Target (a DUF2505 family protein from Nannocystis sp., possibly one domain of it): MKKVHLVHEIHCSPEAFWKLYFDPEFTTALITQAVKVDDFKILKFAETEREIHRISTGRPRINAPAAIQKVIGDNFSYTDEVRFDKSTQILRWQIRLSTFTDKTRNEGVLRVEPIGPDRIRRIADAEVEARIFGMGGIMESGMEKQMQEGWGAGAEFTNRWIASHRPAHEPT

Starting design (a 78-residue minibinder): MEELEEENLLMTEEEIKEELERVRRRAERGEAGSLTVEQALEDLALGYILFSFFFNQFASPEQRRKNREAFRRLMRRR

Predicted starting complex, target first:
């Protein structure tokens, strides 16, 4: 198990960030344009006074040689379960794979802090585990580095989306 | 126009065969903690999922090449 601390600057207010996070148009754009996932679907979206609960799924494209593809299978997919607590403003996520379910863990908490006008610090504390090659520090360091870079690229996509925000490009 | 070699698979078919042969030889020698070929295939498949999906979604072509090299080094266990 590896703990990863992820901090990125997003150019919006805290309220705008959470509205964007749960906006299905933004989510679909992020997943389809940046993450190359097929068949993305929101399976559940439930909002109460206390929380937002969302479950989504998709089928990642994995380019692998035939021997590996047979092990992965034809119907490989993931679920991403998210619970956002409205009182604490903390989001908890859990990603589960359709196979290798017992061998992986990817979950954590996400929160934001204002650092100026239309500027927040997005803070994630993740716990990731993959039981391959044993638990050598090299593998865990490689996982953290890749998560830092991936979440950074996600933050860049998010900021580009915000910058192309809709200042009413359809005026009438 | 064709810098696509840097976006090759995480491991080629030949690299996979070499890795499975190493796994088989270690198991034949009775080394403590050795894997079966089936377990090694599962670990390789999981590695592909992690490096293709969990870590690599937004990676540039250069970063993908670095990730492939890092994965290959981990598989060889030097």
């Amino acid at each position: 198990m590896k703990k990863v601390h992820l901090v990125h600057e997003i150019h919006c207010s805290p309220e705008a960030f959470w509205k964007l996070y749960f906006d299905p148009e933004f989510t679909t754009a992020l997943i389809t344009q940046a993450v190359k996932v097929d068949d993305f679907k929101i399976l559940k979206f439930a909002e109460t006074e206390r929380e937002i609960h969302r479950i989504s799924t998709g089928r990642p494209r994995i380019n692998a040689p035939a021997a590996i593809q047979k092990v992965i299978g034809d119907n490989f997919s993931y679920t991403d379960e998210v619970r956002f607590d409205k009182s604490t403003q903390i989001l908890r996520w859990q990603i589960r794979l359709s196979t290798f379910t017992d061998k992986t863990r990817n979950e954590g908490v996400l929160r934001v802090e204002p650092i100026g006008p239309d500027r927040i610090r997005r803070i994630a504390d993740a716990e990731v585990e993959a039981r391959i090659f044993g638990m050598g520090g090299i593998m865990e360091s490689g996982m953290e580095k890749q998560m830092q870079e991936g979440w950074g690229a996600g933050a860049e996509f998010t900021n580009r989306w915000i910058a192309s925000h809709r200042p009413a490009h359809e005026p009438t | 126009m064709e810098e696509l070699e840097e976006e090759n698979l995480l491991m080629t078919e030949e690299e996979i065969k070499e890795e499975l042969e190493r796994v088989r030889r270690r198991a034949e020698r009775g080394e403590a903690g050795s894997l079966t070929v089936e377990q090694a295939l599962e670990d390789l498949a999981l590695g592909y999922i992690l490096f293709s999906f969990f870590f690599n979604q937004f990676a540039s072509p250069e970063q993908r090449r670095k990730n492939r090299e890092a994965f290959r080094r981990l598989m060889r266990r030097r």

The site was largely hydrophobic. The binder's second helix lay across target I62, I68, F76, F100, I132 and M139, with a salt bridge from binder D43 to target K103. Its first helix met target P65 and I68, and its third reached target I138, Q146 and E149. All structures and binding outcomes here came from a prediction model and were not measured.

The first design changed L to I at position 46 and F to Y at position 55, both in the second helix. L46 had touched target F100, K103, T104 and I132, and F55 target M143, Q146 and M147. From what the model said, the pair likely had no effect on binding, and the parent sequence stayed. I46 lost T104 and Y55 kept only Q146, suggesting that similar side chains could give up some contact cheaply.

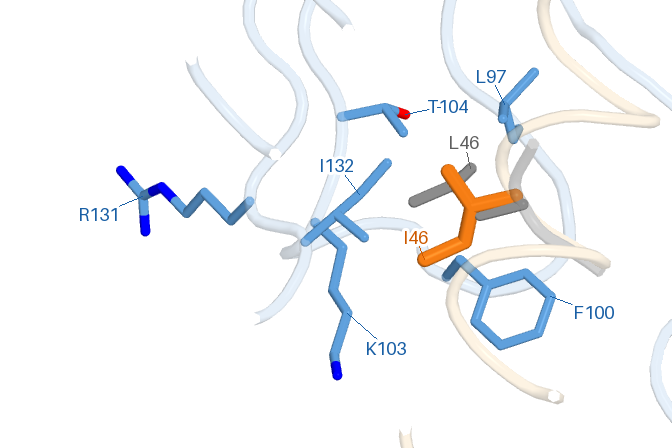
L to I at position 46 near target F100, K103, T104 and I132, with the old side chain gray, the new one orange and target residues blue. These views use one predicted model apiece and draw its polar contacts as dashes; the text follows the consensus of the predictions, so the two can differ.

The next design changed I to K at position 16 and L to S at position 41. I16, in the first helix, had rested against target P65 and I68, while L41, in the second, grazed target I68 and V71. With both in the sequence, predicted affinity was far lower, and they were dropped. The model could not place the binder reliably. Polar side chains probably suited this greasy patch poorly, though either change could have been responsible.

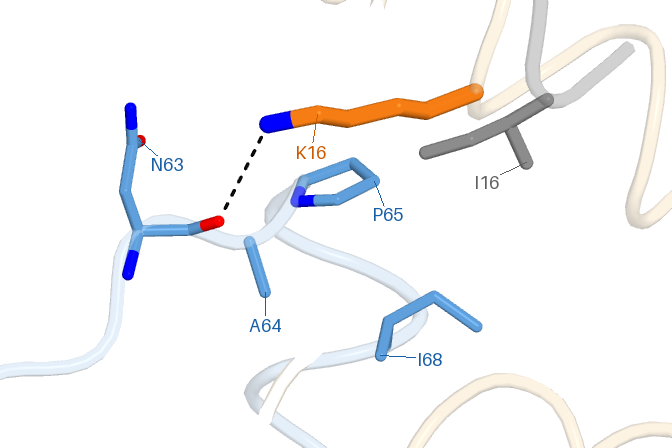
I to K at position 16, beside target P65 and I68.

Then came F to Y at position 53 and N to E at position 56. F53 had contacted target V35, V37, P60 and Y78, and N56 had only brushed target Q146. The computed outcome was no real change in binding, so neither was kept. Y53 still met target P60 and Y78, perhaps enough for a ring there, and E56 remained as peripheral as N56.

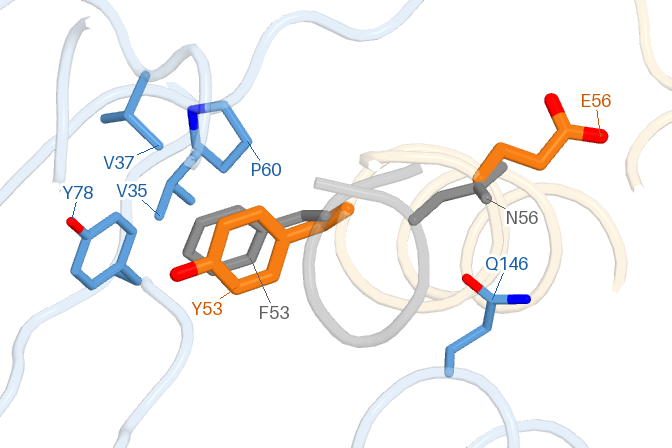
F to Y at position 53 and N to E at position 56, with target V35, V37, P60, Y78 and Q146.

F to V at position 54 replaced a second-helix ring that had lain against target I95, L97 and N106. The model indicated that binding was likely unaffected, and the parent sequence stood. V54 merely grazed target Q146, so the ring apparently contributed little in this pose.

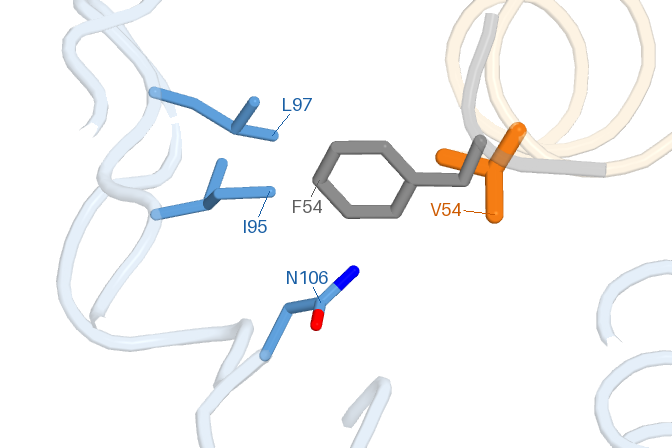
F to V at position 54, near target I95, L97 and N106.

F to A at position 58, in the loop after the second helix, removed a ring that had touched target L30, G150, A153 and G154. Expected affinity was unchanged, and alanine was not adopted. A58 only skimmed target A34 and A153, while binder R78 gained a hydrogen bond to the backbone of target G134. Either the ring was dispensable or that distant gain offset its loss.

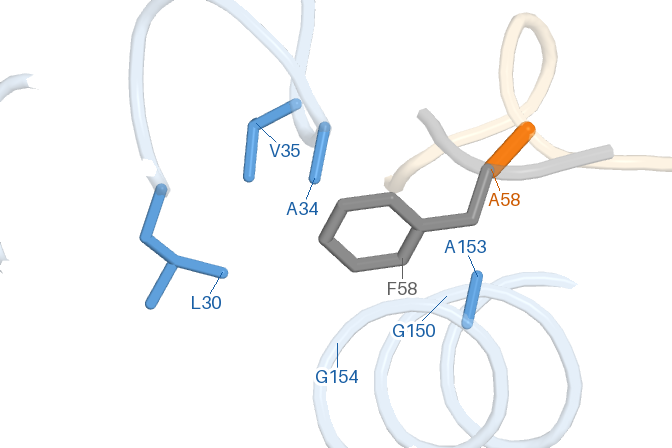
F to A at position 58, among target L30, A34, G150, A153 and G154.

Another design combined F to Y at position 55 with F to L at position 58. The old rings had covered target M143, Q146 and M147, and target L30, G150, A153 and G154, respectively. The predicted outcome was no real shift in binding, and the parent sequence remained. Y55 touched target M143 and Q146 and hydrogen-bonded to the M143 backbone, while L58 met target A34. Position 58 again seemed not to need a ring.

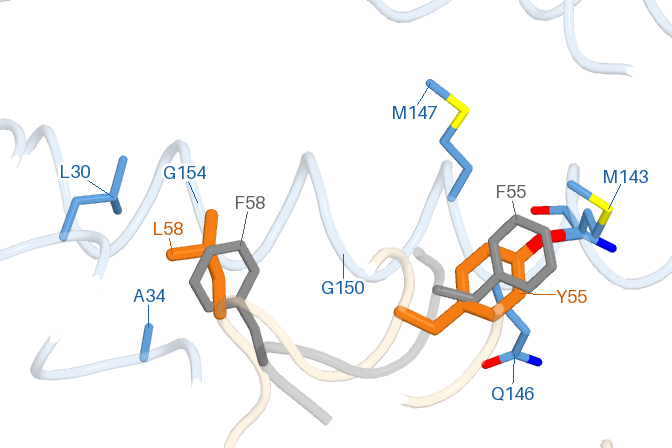
F to L at position 58 and F to Y at position 55, with target L30, A34, M143, Q146 and M147.

M to L at position 11 came with F to N at position 54. M11, in a loop, had made glancing contact with target P65, and F54 had met target I95, L97 and N106. By the model's account, these likely left binding as it was, and they were set aside. L11 stayed marginal, N54 touched target V35, and binder F71 reached target M139. Tolerance of a polar residue again suggested that F54 was no anchor.

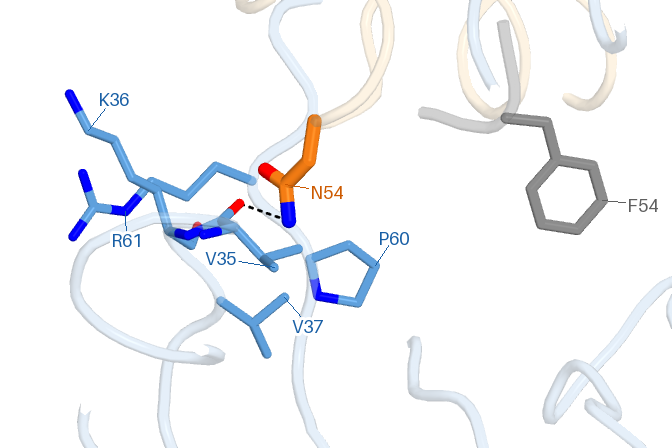
F to N at position 54 near target V35, K36 and P60, with the old binder laid onto the new pose.

The following design changed Y to L at position 48 and F to R at position 55. Y48, in the second helix, had spanned target I62, A64, P65 and I68, and F55 had sat against target M143, Q146 and M147. Once both were in, computed affinity was lower, and they were discarded. No dependable pose emerged. Losing the broad tyrosine ring, putting a charge beside methionines, or both could have been the cause.

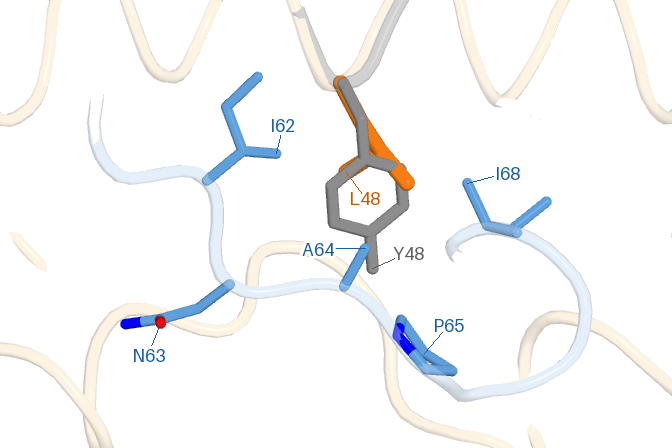
Y to L at position 48, beside target I62, A64, P65 and I68.

F to M at position 51 was paired with L to I at position 74, in the third helix. F51 had touched target M139, and L74 target I138. The modelled result was essentially the same binding, so the parent sequence was retained. Both contacts survived and I74 added target M135, as might be expected when hydrophobic residues replace one another on a nonpolar surface.

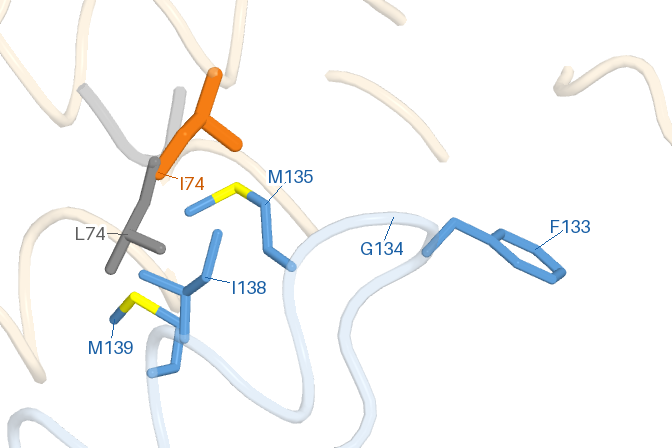
L to I at position 74, near target M135, I138 and M139.

Next were F to L at position 54 and F to W at position 71. F54 had contacted target I95, L97 and N106, whereas F71, in the third helix, had no consistent partner. The model suggested that the pair likely enhanced binding, and this became the parent sequence. L54 kept target I95 and N106, W71 reached target M139, and binder N56 hydrogen-bonded to target Q146. The larger indole may have bridged a gap, but neither change was tested alone.

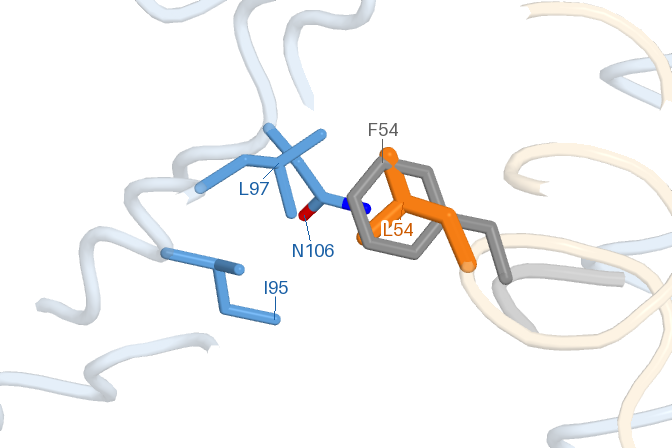
F to L at position 54, with target I95, L97 and N106.

That parent received L to K at position 9 and F to M at position 55. L9, in a loop, had touched target N63 and A64, and F55 target V128, M143, Q146 and M147. With these in place, predicted affinity was higher, and both were carried forward. K9 kept target N63, M55 only brushed target G142 and K145, and the pose shifted. Binder E13 gained contact with target A66 and a hydrogen bond to the backbone of target A67, which binder L20 now touched. Binder E42 lost its salt bridge to target K103. The gain may have come from this reseating rather than from either new side chain's own contacts.

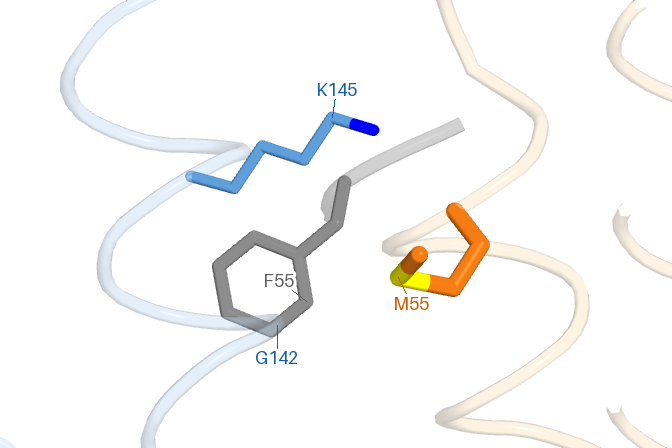
F to M at position 55 near target G142 and K145, with the old binder laid onto the new pose.

R to Y at position 78 altered the binder's terminal residue, which had no stable target contact. The computed outcome was a gain in binding, and the change joined the parent sequence. Binder Y78 lay against target F133, G134 and M135 and hydrogen-bonded to the F133 backbone. An aromatic ring probably suited this nonpolar loop better than a flexible, charged arginine.

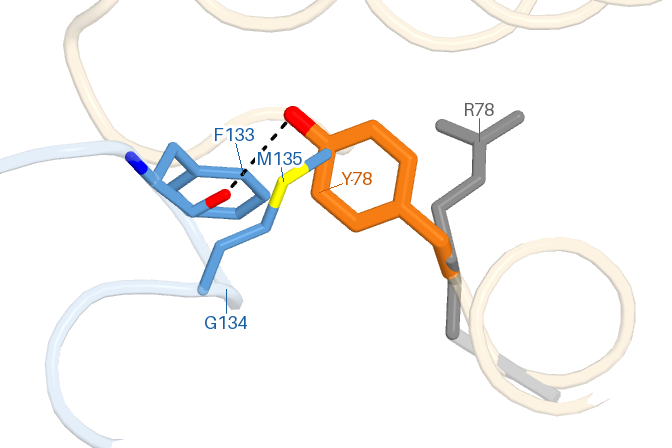
R to Y at position 78, beside target F133, G134 and M135.

L to F at position 20 was tried with A to S at position 45. L20, in the first helix, had touched target A67, and A45, in the second, had nestled among target I68, V71 and I72. According to the model, the pair likely diminished binding greatly, and it was rejected. F20 added target I68, S45 lost target I72, and binder E13 lost its hydrogen bond to target A67. A hydroxyl among hydrophobic residues or crowding by the ring could have been responsible.

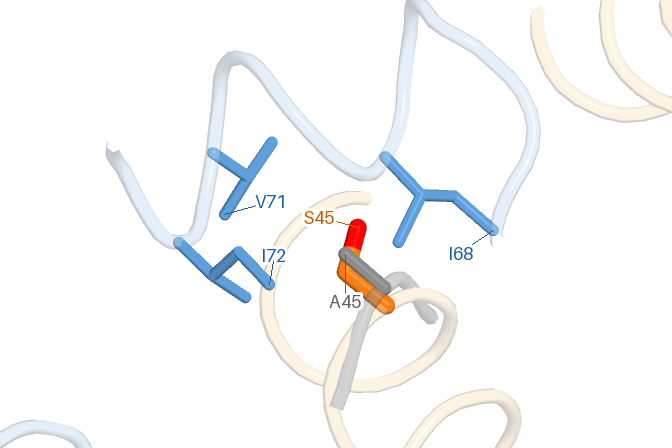
A to S at position 45, among target I68, V71 and I72.

L to A at position 20 shortened the side chain that had met target A67. With alanine there, expected affinity was lower, so leucine stayed. A20 made no lasting contact, suggesting that it was too short to support the first helix against the target.

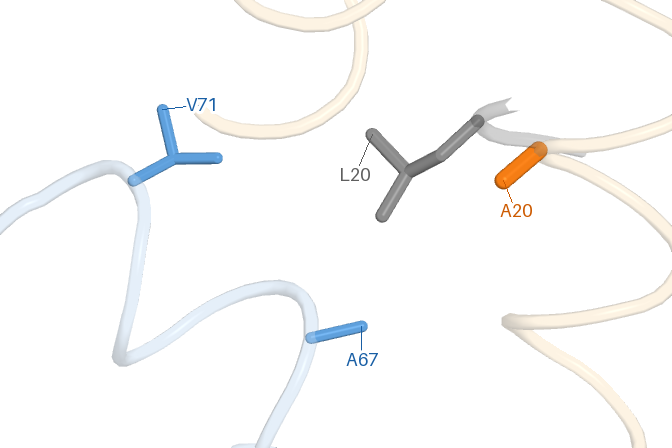
L to A at position 20, near target A67 and V71.

L to V at position 54 replaced a leucine that, in the shifted pose, lay against target G142, M143 and Q146. The predicted outcome was a large loss of binding, and the parent sequence was kept. V54 had no consistent partner, and binder E13 and L20 both let go of target A67. Valine had been tolerated in the original pose, so position 54 apparently became important once the binder had moved.

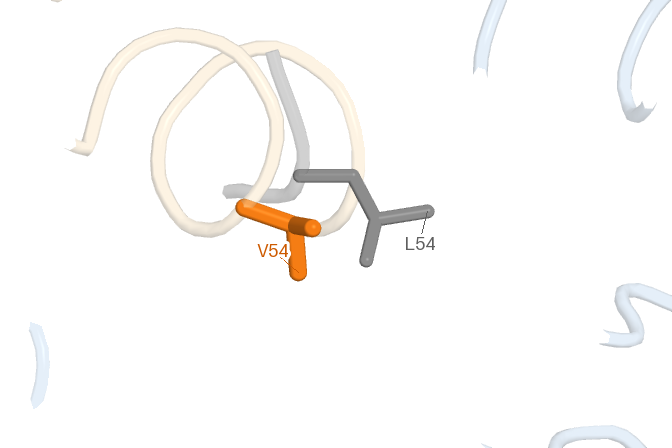
L to V at position 54, with the old binder laid onto the new pose and no target residue close enough to be drawn.

The best design overall carried K9, L54, M55, W71 and Y78. It was predicted to bind far better than the start, with a confidently modelled interface.

Final design: MEELEEENKLMTEEEIKEELERVRRRAERGEAGSLTVEQALEDLALGYILFSFLMNQFASPEQRRKNREAWRRLMRRY

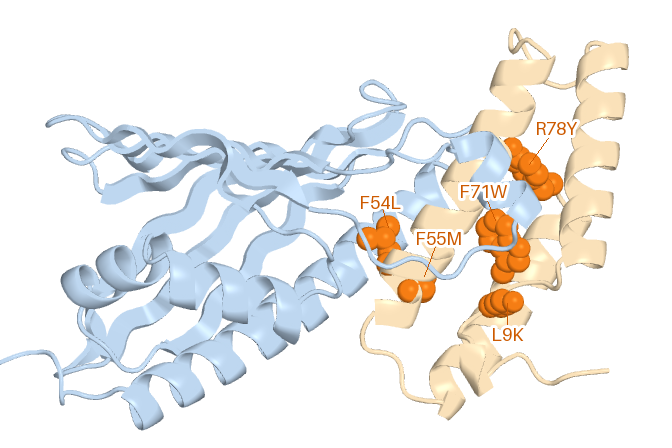
The final complex, with the target pale blue, the binder pale orange and side chains that differ from the start as orange spheres.

The predictions favored a hydrophobic second helix, with binder A45, L46, Y48 and I49 covering the surface around target I62, I68, I72, F76 and F100, and binder D43 pairing with target K103. In the final pose, the clearest preferences were leucine at binder position 54 against target G142, M143 and Q146, leucine at 20 against target A67, and tyrosine at 78 against target F133 to M135. K9, M55 and W71 were favored only as members of pairs. Binder positions 46, 51, 53, 58 and 74 accepted similar side chains, though this was tested only in the original pose.

The predictions argued against shortening L20 or L54 in the final pose. They also disfavored the binder pairs K16 with S41, F20 with S45, and L48 with R55, each of which put a polar or charged group near a hydrophobic part of the target.